Engineer: A tyrosine stands out on a strand of the site, just after a proline. The target is an MD-2-related lipid-recognition domain-containing protein from Glossina, and the binder is a 63-residue helical miniprotein.

Target sequence: MFKVSAFLILFYISNLSLKGFQAMVITKKTWTYELLSCTLESEDPDKFNGEIKVKHLTRTDLALTGFAELNYDIAEGDGNTIEVLASRSSTGSESDYQLLPYSVPRQSIIKFLNELYKDMIMNSLSECSNLPVFTDKFAGPVEKKRYELDNCSFSDEAFPNHLPEGFYRIKAQIEGEVQWSVVVNVQVMKKDI

Starting binder: MSIEELERRVNAIPMTPELRQLKKQAQLKVAAHKRIQMSEEMKEELKQDIEEKLEVLEEMAAQ

Predicted starting complex, target first:
Amino acid sequence: MFKVSAFLILFYISNLSLKGFQAMVITKKTWTYELLSCTLESEDPDKFNGEIKVKHLTRTDLALTGFAELNYDIAEGDGNTIEVLASRSSTGSESDYQLLPYSVPRQSIIKFLNELYKDMIMNSLSECSNLPVFTDKFAGPVEKKRYELDNCSFSDEAFPNHLPEGFYRIKAQIEGEVQWSVVVNVQVMKKDI
Amino acid sequence: MSIEELERRVNAIPMTPELRQLKKQAQLKVAAHKRIQMSEEMKEELKQDIEEKLEVLEEMAAQ
């Protein structure tokens, strides 16, 4: 089984005597990306609506700016759930997207906040948004209010060093009192090195 | 090695400027293993990636 390119392994071994260089090679990506869109869709705009815009601050740094109006409360046990699916297209054509074997299984939104959000998202957004911030456990509710992102930057340093080229779509689908979704489209390209 | 032991060892790595980026990458991969549903083959590949990053981290921290 190979999950790291033979190129990086060979390069790493040949430079083992330089620990700083060694660390830089391990973290260097073979790909770049462009965030194409972040779209909010809602079956009932009176209960949920918003608009998020994407911009590049640099080639590797993105900023999200916008808002979401949540006009209902989301509490534990109220039947409001989230599922996250990923798909990829080699061409970018709508008919060519195929589901990837990765998902966040449908679960309560409160569980999602306490698990994946806490572990992977909260710290990235805590200084640029009014999304929930907590240290131990989020008991809820997610209060109805206007949630805002103000130039929220994400680093790509958490992503794997090797990722197949193509167009990726990540969809977070919320269901319960209202059906709505957040859809992020990304293009991954090979670096010129 | 179990994902629980990998998590413990990754979390024990000091958060120094030299180690921070690789430690954060390892921590995010541990989180992905815990929170994202994927095939057993993919989980094993992710564990091996975490193990490789941990080996580098522990070696660097020991100097």

Analyst: That is target Y102, which binder M38 and M42 lean on. Binder Q37 pairs its backbone with target S103. On the binder's second helix, R35 forms salt bridges with target E115 and D119, L28 and A31 rest on M120, and Q25 reaches E157. Every structure and binding verdict here is a prediction from a modeled interface, not a measurement.

Engineer: Does R to V at binder position 35 improve binding?

Analyst: No, it is a predicted regression. Valine still touches target E115 and L116, but both salt bridges disappear. The binder shifts and finds other contacts, which apparently cannot make up for a short, nonpolar residue facing two acids.

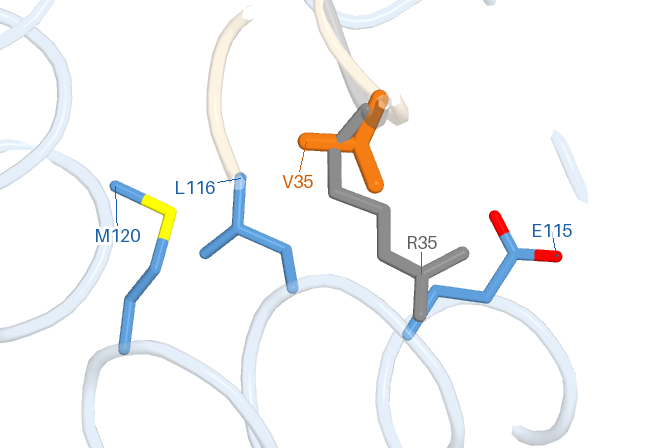
R to V at position 35 near target E115, L116 and M120, with the old side chain gray, the new one orange and target residues blue. In every panel, a dashed line is a polar contact in that particular model; some don't hold up in repeat predictions, and the text doesn't count them.

Engineer: Would D to Q at position 49 compromise the hold?

Analyst: Unlikely; the predicted hold stays about the same. Neither residue makes steady target contact from the third helix, so the charge seems to matter little in this pose.

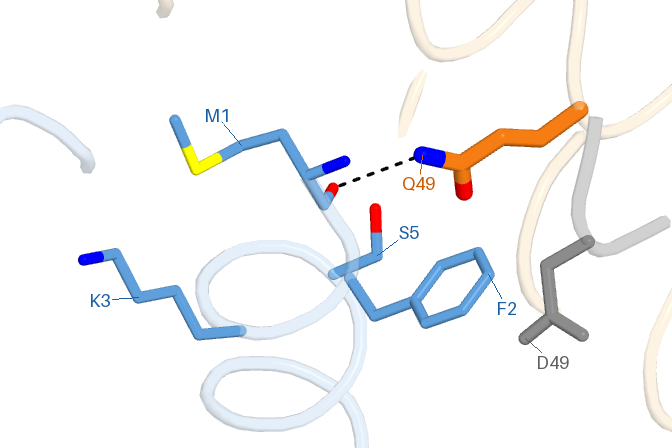
D to Q at position 49, with target M1, F2, K3 and S5.

Engineer: Could Q to Y at position 21, with Q to V at position 37, cost some grip?

Analyst: No, the modeled grip is much as before. Y21 only grazes target E157. In the loop, V37 keeps the contact with target P105 and the hydrogen bond to S103, which uses the backbone and so needs no glutamine.

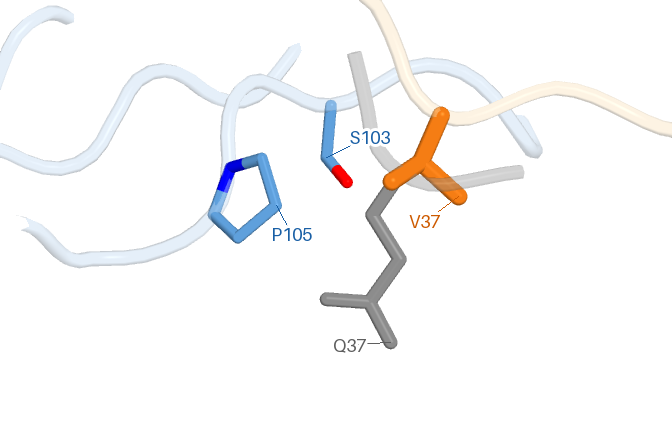
Q to V at position 37, with target S103 and P105.

Engineer: Is Q to K at position 21, with L to Y at position 22, an improvement?

Analyst: No, predicted binding is neither better nor worse. Both second-helix positions start with only glancing contact. K21 now lies against target E157 and Y22 against M24, but more contact brings no clear benefit.

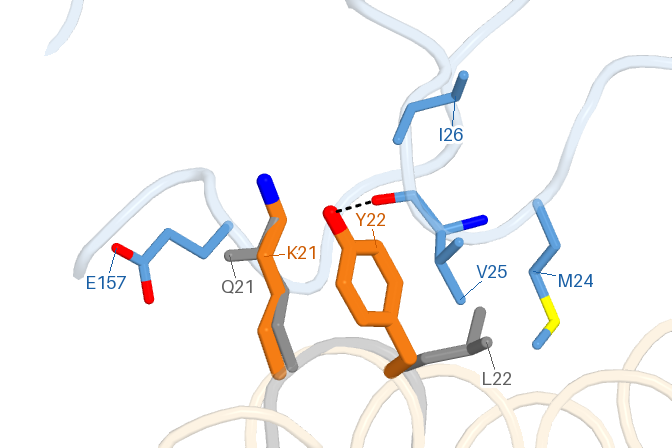
Q to K at position 21 and L to Y at position 22, with target M24, I26 and E157.

Engineer: Would I to L at position 36, with Q to Y at position 37, weaken the hold?

Analyst: Yes, the predicted hold is far weaker, and no reliable pose emerges. The original I36 lightly brushes target Y102, S103, V104 and L116, next to the backbone pairing at 37. The loop may be disturbed, but neither replacement can be blamed alone.

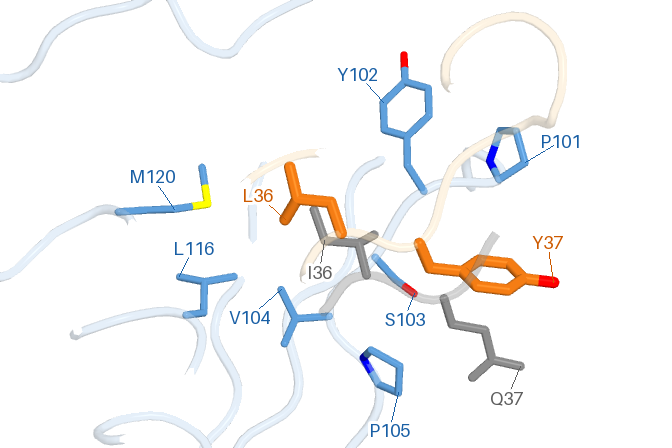
I to L at position 36 and Q to Y at position 37, with target Y102, S103, P105 and L116.

Engineer: Could S to L at position 39 cost some grip?

Analyst: Yes, the predicted grip loosens greatly, leaving the binder's placement uncertain. S39 hardly meets target P101, so lost contact does not explain it. Perhaps the loop needs a small or polar residue to keep its shape.

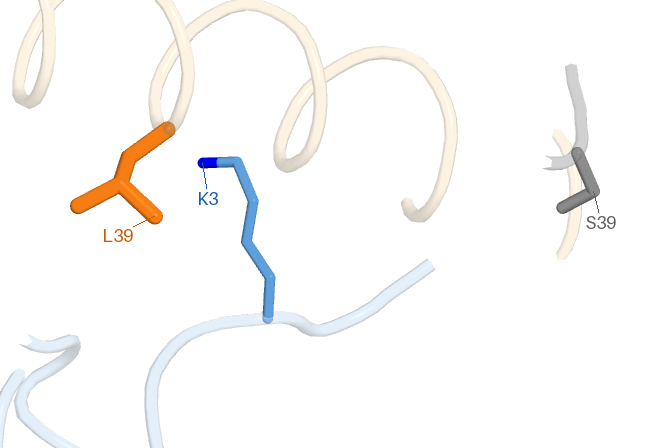
S to L at position 39, with target K3.

Engineer: Does I to M at position 36, with D to V at position 49, improve binding?

Analyst: No, it is a large predicted regression, with no dependable pose. I36 has only light contacts and D49 no steady ones, so contacts cannot tell us which replacement is responsible.

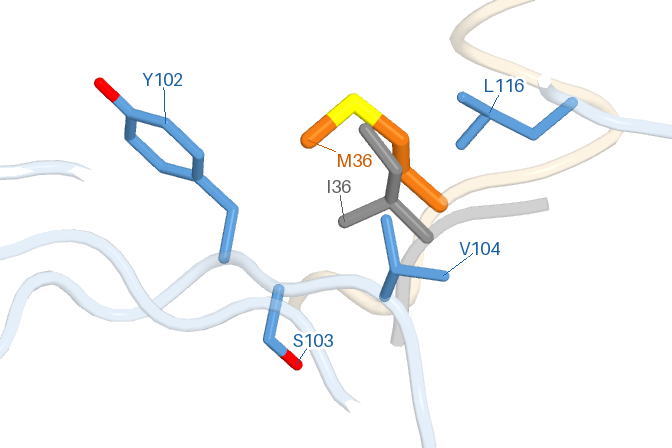
I to M at position 36, with target Y102, S103, V104 and L116.

Engineer: Would M to D at position 38 compromise the hold?

Analyst: Yes, severely in the prediction, which finds no convincing pose. Methionine lays a flexible, nonpolar chain against target Y102. A short, charged aspartate is probably a poor partner for that ring.

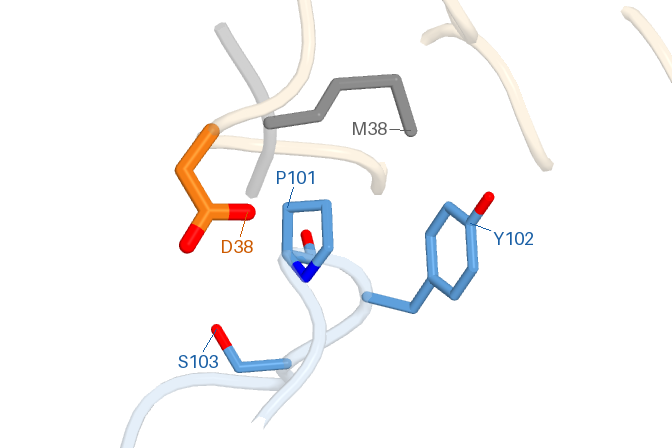
M to D at position 38, with target P101, Y102 and S103.

Engineer: Could R to Q at position 35, with I to M at position 36, cost some grip?

Analyst: Yes, the modeled grip loosens. Q35 hydrogen-bonds to target D119 and the L116 backbone, but gives up the salt bridges. M36 settles against target Y102, S103 and V104, so methionine there does not always abolish the pose. The candidate cannot separate the two effects.

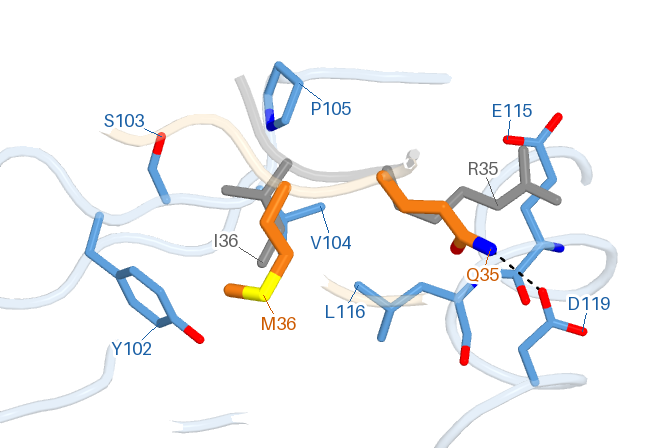
R to Q at position 35 and I to M at position 36, with target Y102, V104, L116 and D119.

Engineer: Is I to R at position 36 an improvement?

Analyst: No, predicted binding is far worse, without a trustworthy pose. Isoleucine sits near target Y102, V104 and L116, a largely nonpolar patch that probably accommodates a long, charged side chain badly.

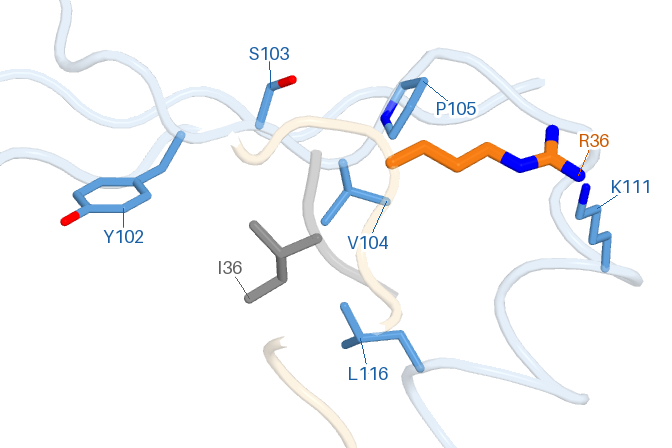
I to R at position 36, with target Y102, V104, K111 and L116.

Engineer: Would E to S at position 52 weaken the hold?

Analyst: Unlikely; the computed hold is about the same. In these poses, neither side chain on the third helix engages the target steadily.

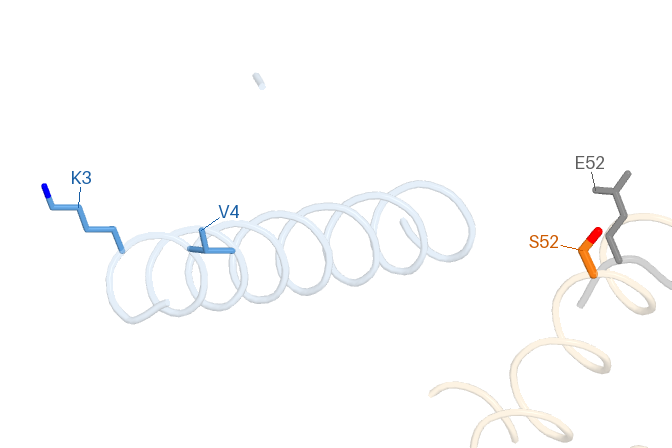
E to S at position 52, with target K3 and V4.

Engineer: Could R to Y at position 35 cost some grip?

Analyst: No, the predicted grip tightens, and this becomes the working design. Tyrosine gives up arginine's salt bridges but lies against target E115, L116 and D119, and hydrogen-bonds to D119. A broad ring with a polar tip may supply what valine and glutamine lack. The pose also shifts: binder R20 gains a salt bridge to target E157, while M38 leaves Y102.

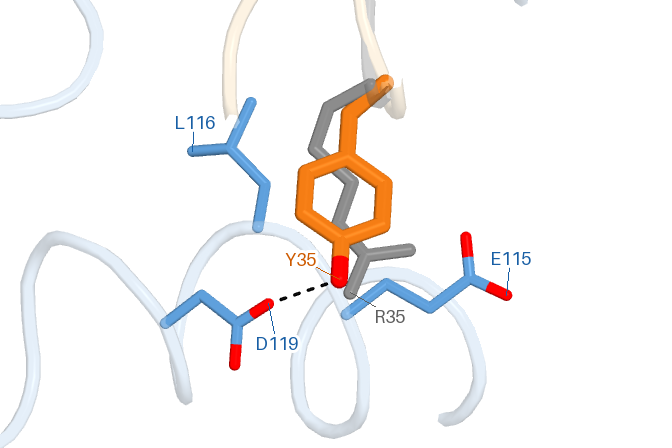
R to Y at position 35, with target E115, L116 and D119.

Engineer: Does E to W at position 45 improve on that?

Analyst: No, predicted binding is about level. Glutamate on the third helix skims target S17 and K19, whereas tryptophan rests on K19 and Q22. The added surface brings no evident gain, and the working design keeps E45.

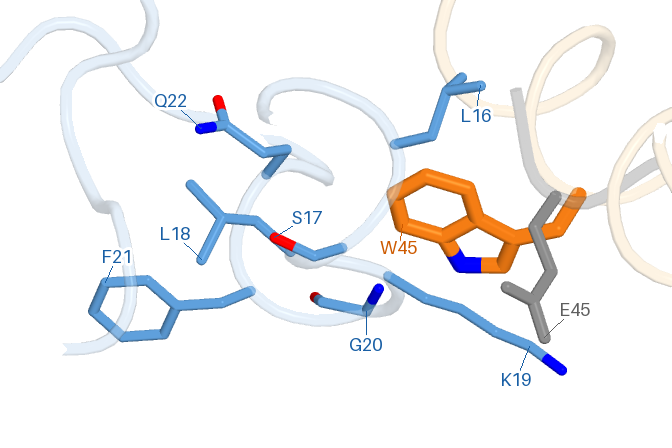
E to W at position 45, with target S17, K19 and Q22.

Engineer: Would L to K at position 19, with A to G at position 31, compromise the hold?

Analyst: Unlikely; the hold is predicted to tighten, and both replacements join Y35 in the working design. Position 19 has no steady target contact either way, and G31 has less contact with target M120 than alanine does. The binder shifts, returning M38 to target Y102 and losing R20's salt bridge. These contacts do not explain the gain or credit either second-helix replacement.

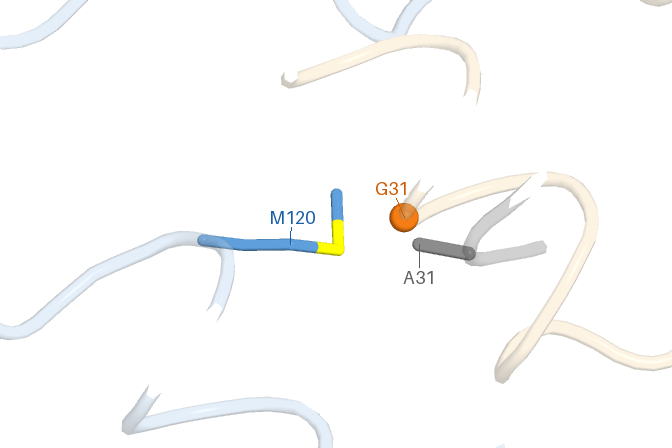
A to G at position 31, with target M120.

Engineer: Could M to Q at position 42 cost some grip?

Analyst: No, the modeled grip stays about as before. Methionine, on the third helix, touches target P101 and Y102. Glutamine loses P101 but keeps Y102 and hydrogen-bonds to it, plausibly an even trade. M42 stays.

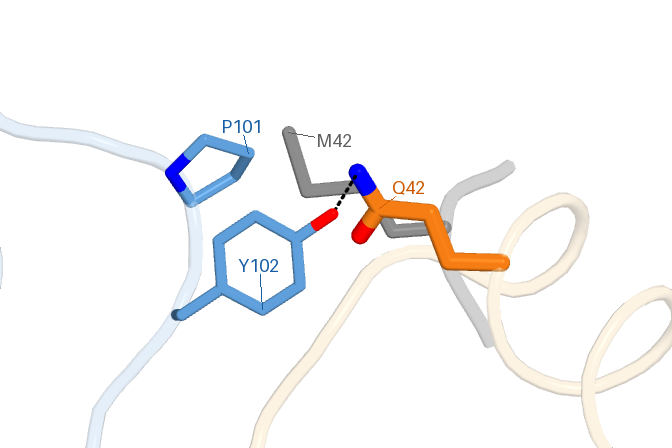
M to Q at position 42, with target P101 and Y102.

Engineer: Is G to I at position 31, with Q to W at position 37, an improvement?

Analyst: No, predicted binding is essentially unchanged. I31 reaches target D119 and M120. W37 spreads over P101, Y102 and P105, keeping the backbone bond to S103 but losing glutamine's additional one. Binder M38 also leaves Y102, so gains and losses may cancel.

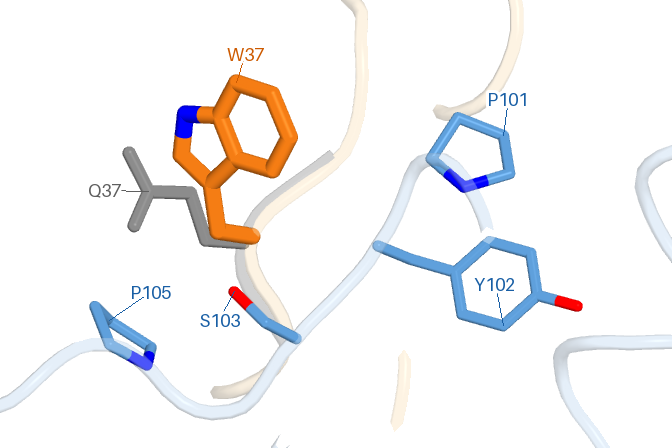
Q to W at position 37, with target P101, Y102, S103 and P105.

Engineer: Would D to T at position 49 weaken the hold?

Analyst: Unlikely; the predicted hold tightens, and the replacement is kept. In the working design's pose, D49 now hydrogen-bonds to target N161, and threonine preserves that without a charge. Binder S39 gains a backbone bond to target P101, E45 meets P160, and M42 trades Y102 for P160. The benefit may come from this resettling, since the bond at 49 exists either way.

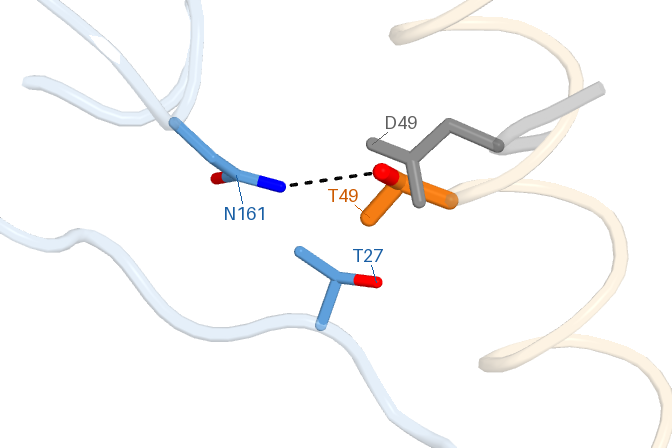
D to T at position 49, with target T27 and N161.

Engineer: Which design is best overall?

Analyst: That one, with K19, G31, Y35 and T49. Its modeled interface is confident, and its predicted binding is far better than the starting binder's.

Final binder: MSIEELERRVNAIPMTPEKRQLKKQAQLKVGAHKYIQMSEEMKEELKQTIEEKLEVLEEMAAQ

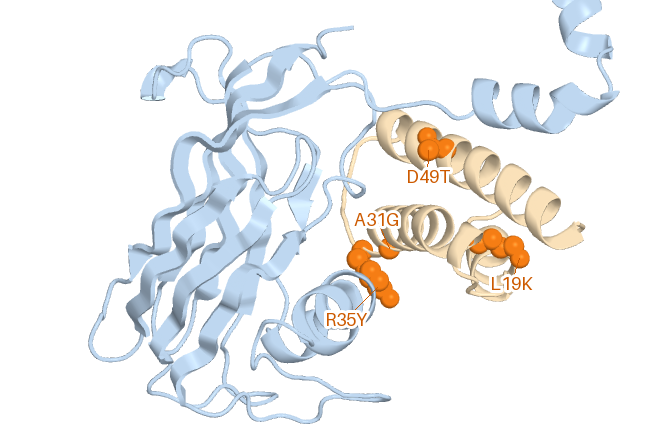
The final complex, with the target pale blue, the binder pale orange and side chains that differ from the start as orange spheres.

Engineer: What does this target want from a binder?

Analyst: The predictions favor tyrosine at binder position 35, covering target E115, L116 and D119 with a hydrogen bond to D119. They favor a loop that follows the target's P101 to P105 stretch: isoleucine at 36 and methionine at 38 against Y102, with backbone bonds from 37 and from serine 39. The side chain at 37 has some latitude.

On either side, binder L28 covers target M120, K29 and K34 pair with acidic E157 and D119, T49 offers a small polar group to N161, and E52 hydrogen-bonds to T27. Of these, only T49 has a single replacement supporting it in the final pose.

The predictions disfavor valine at 35, arginine at 36, aspartate at 38 and leucine at 39, and extra bulk that merely adds contact brings no clear computed gain.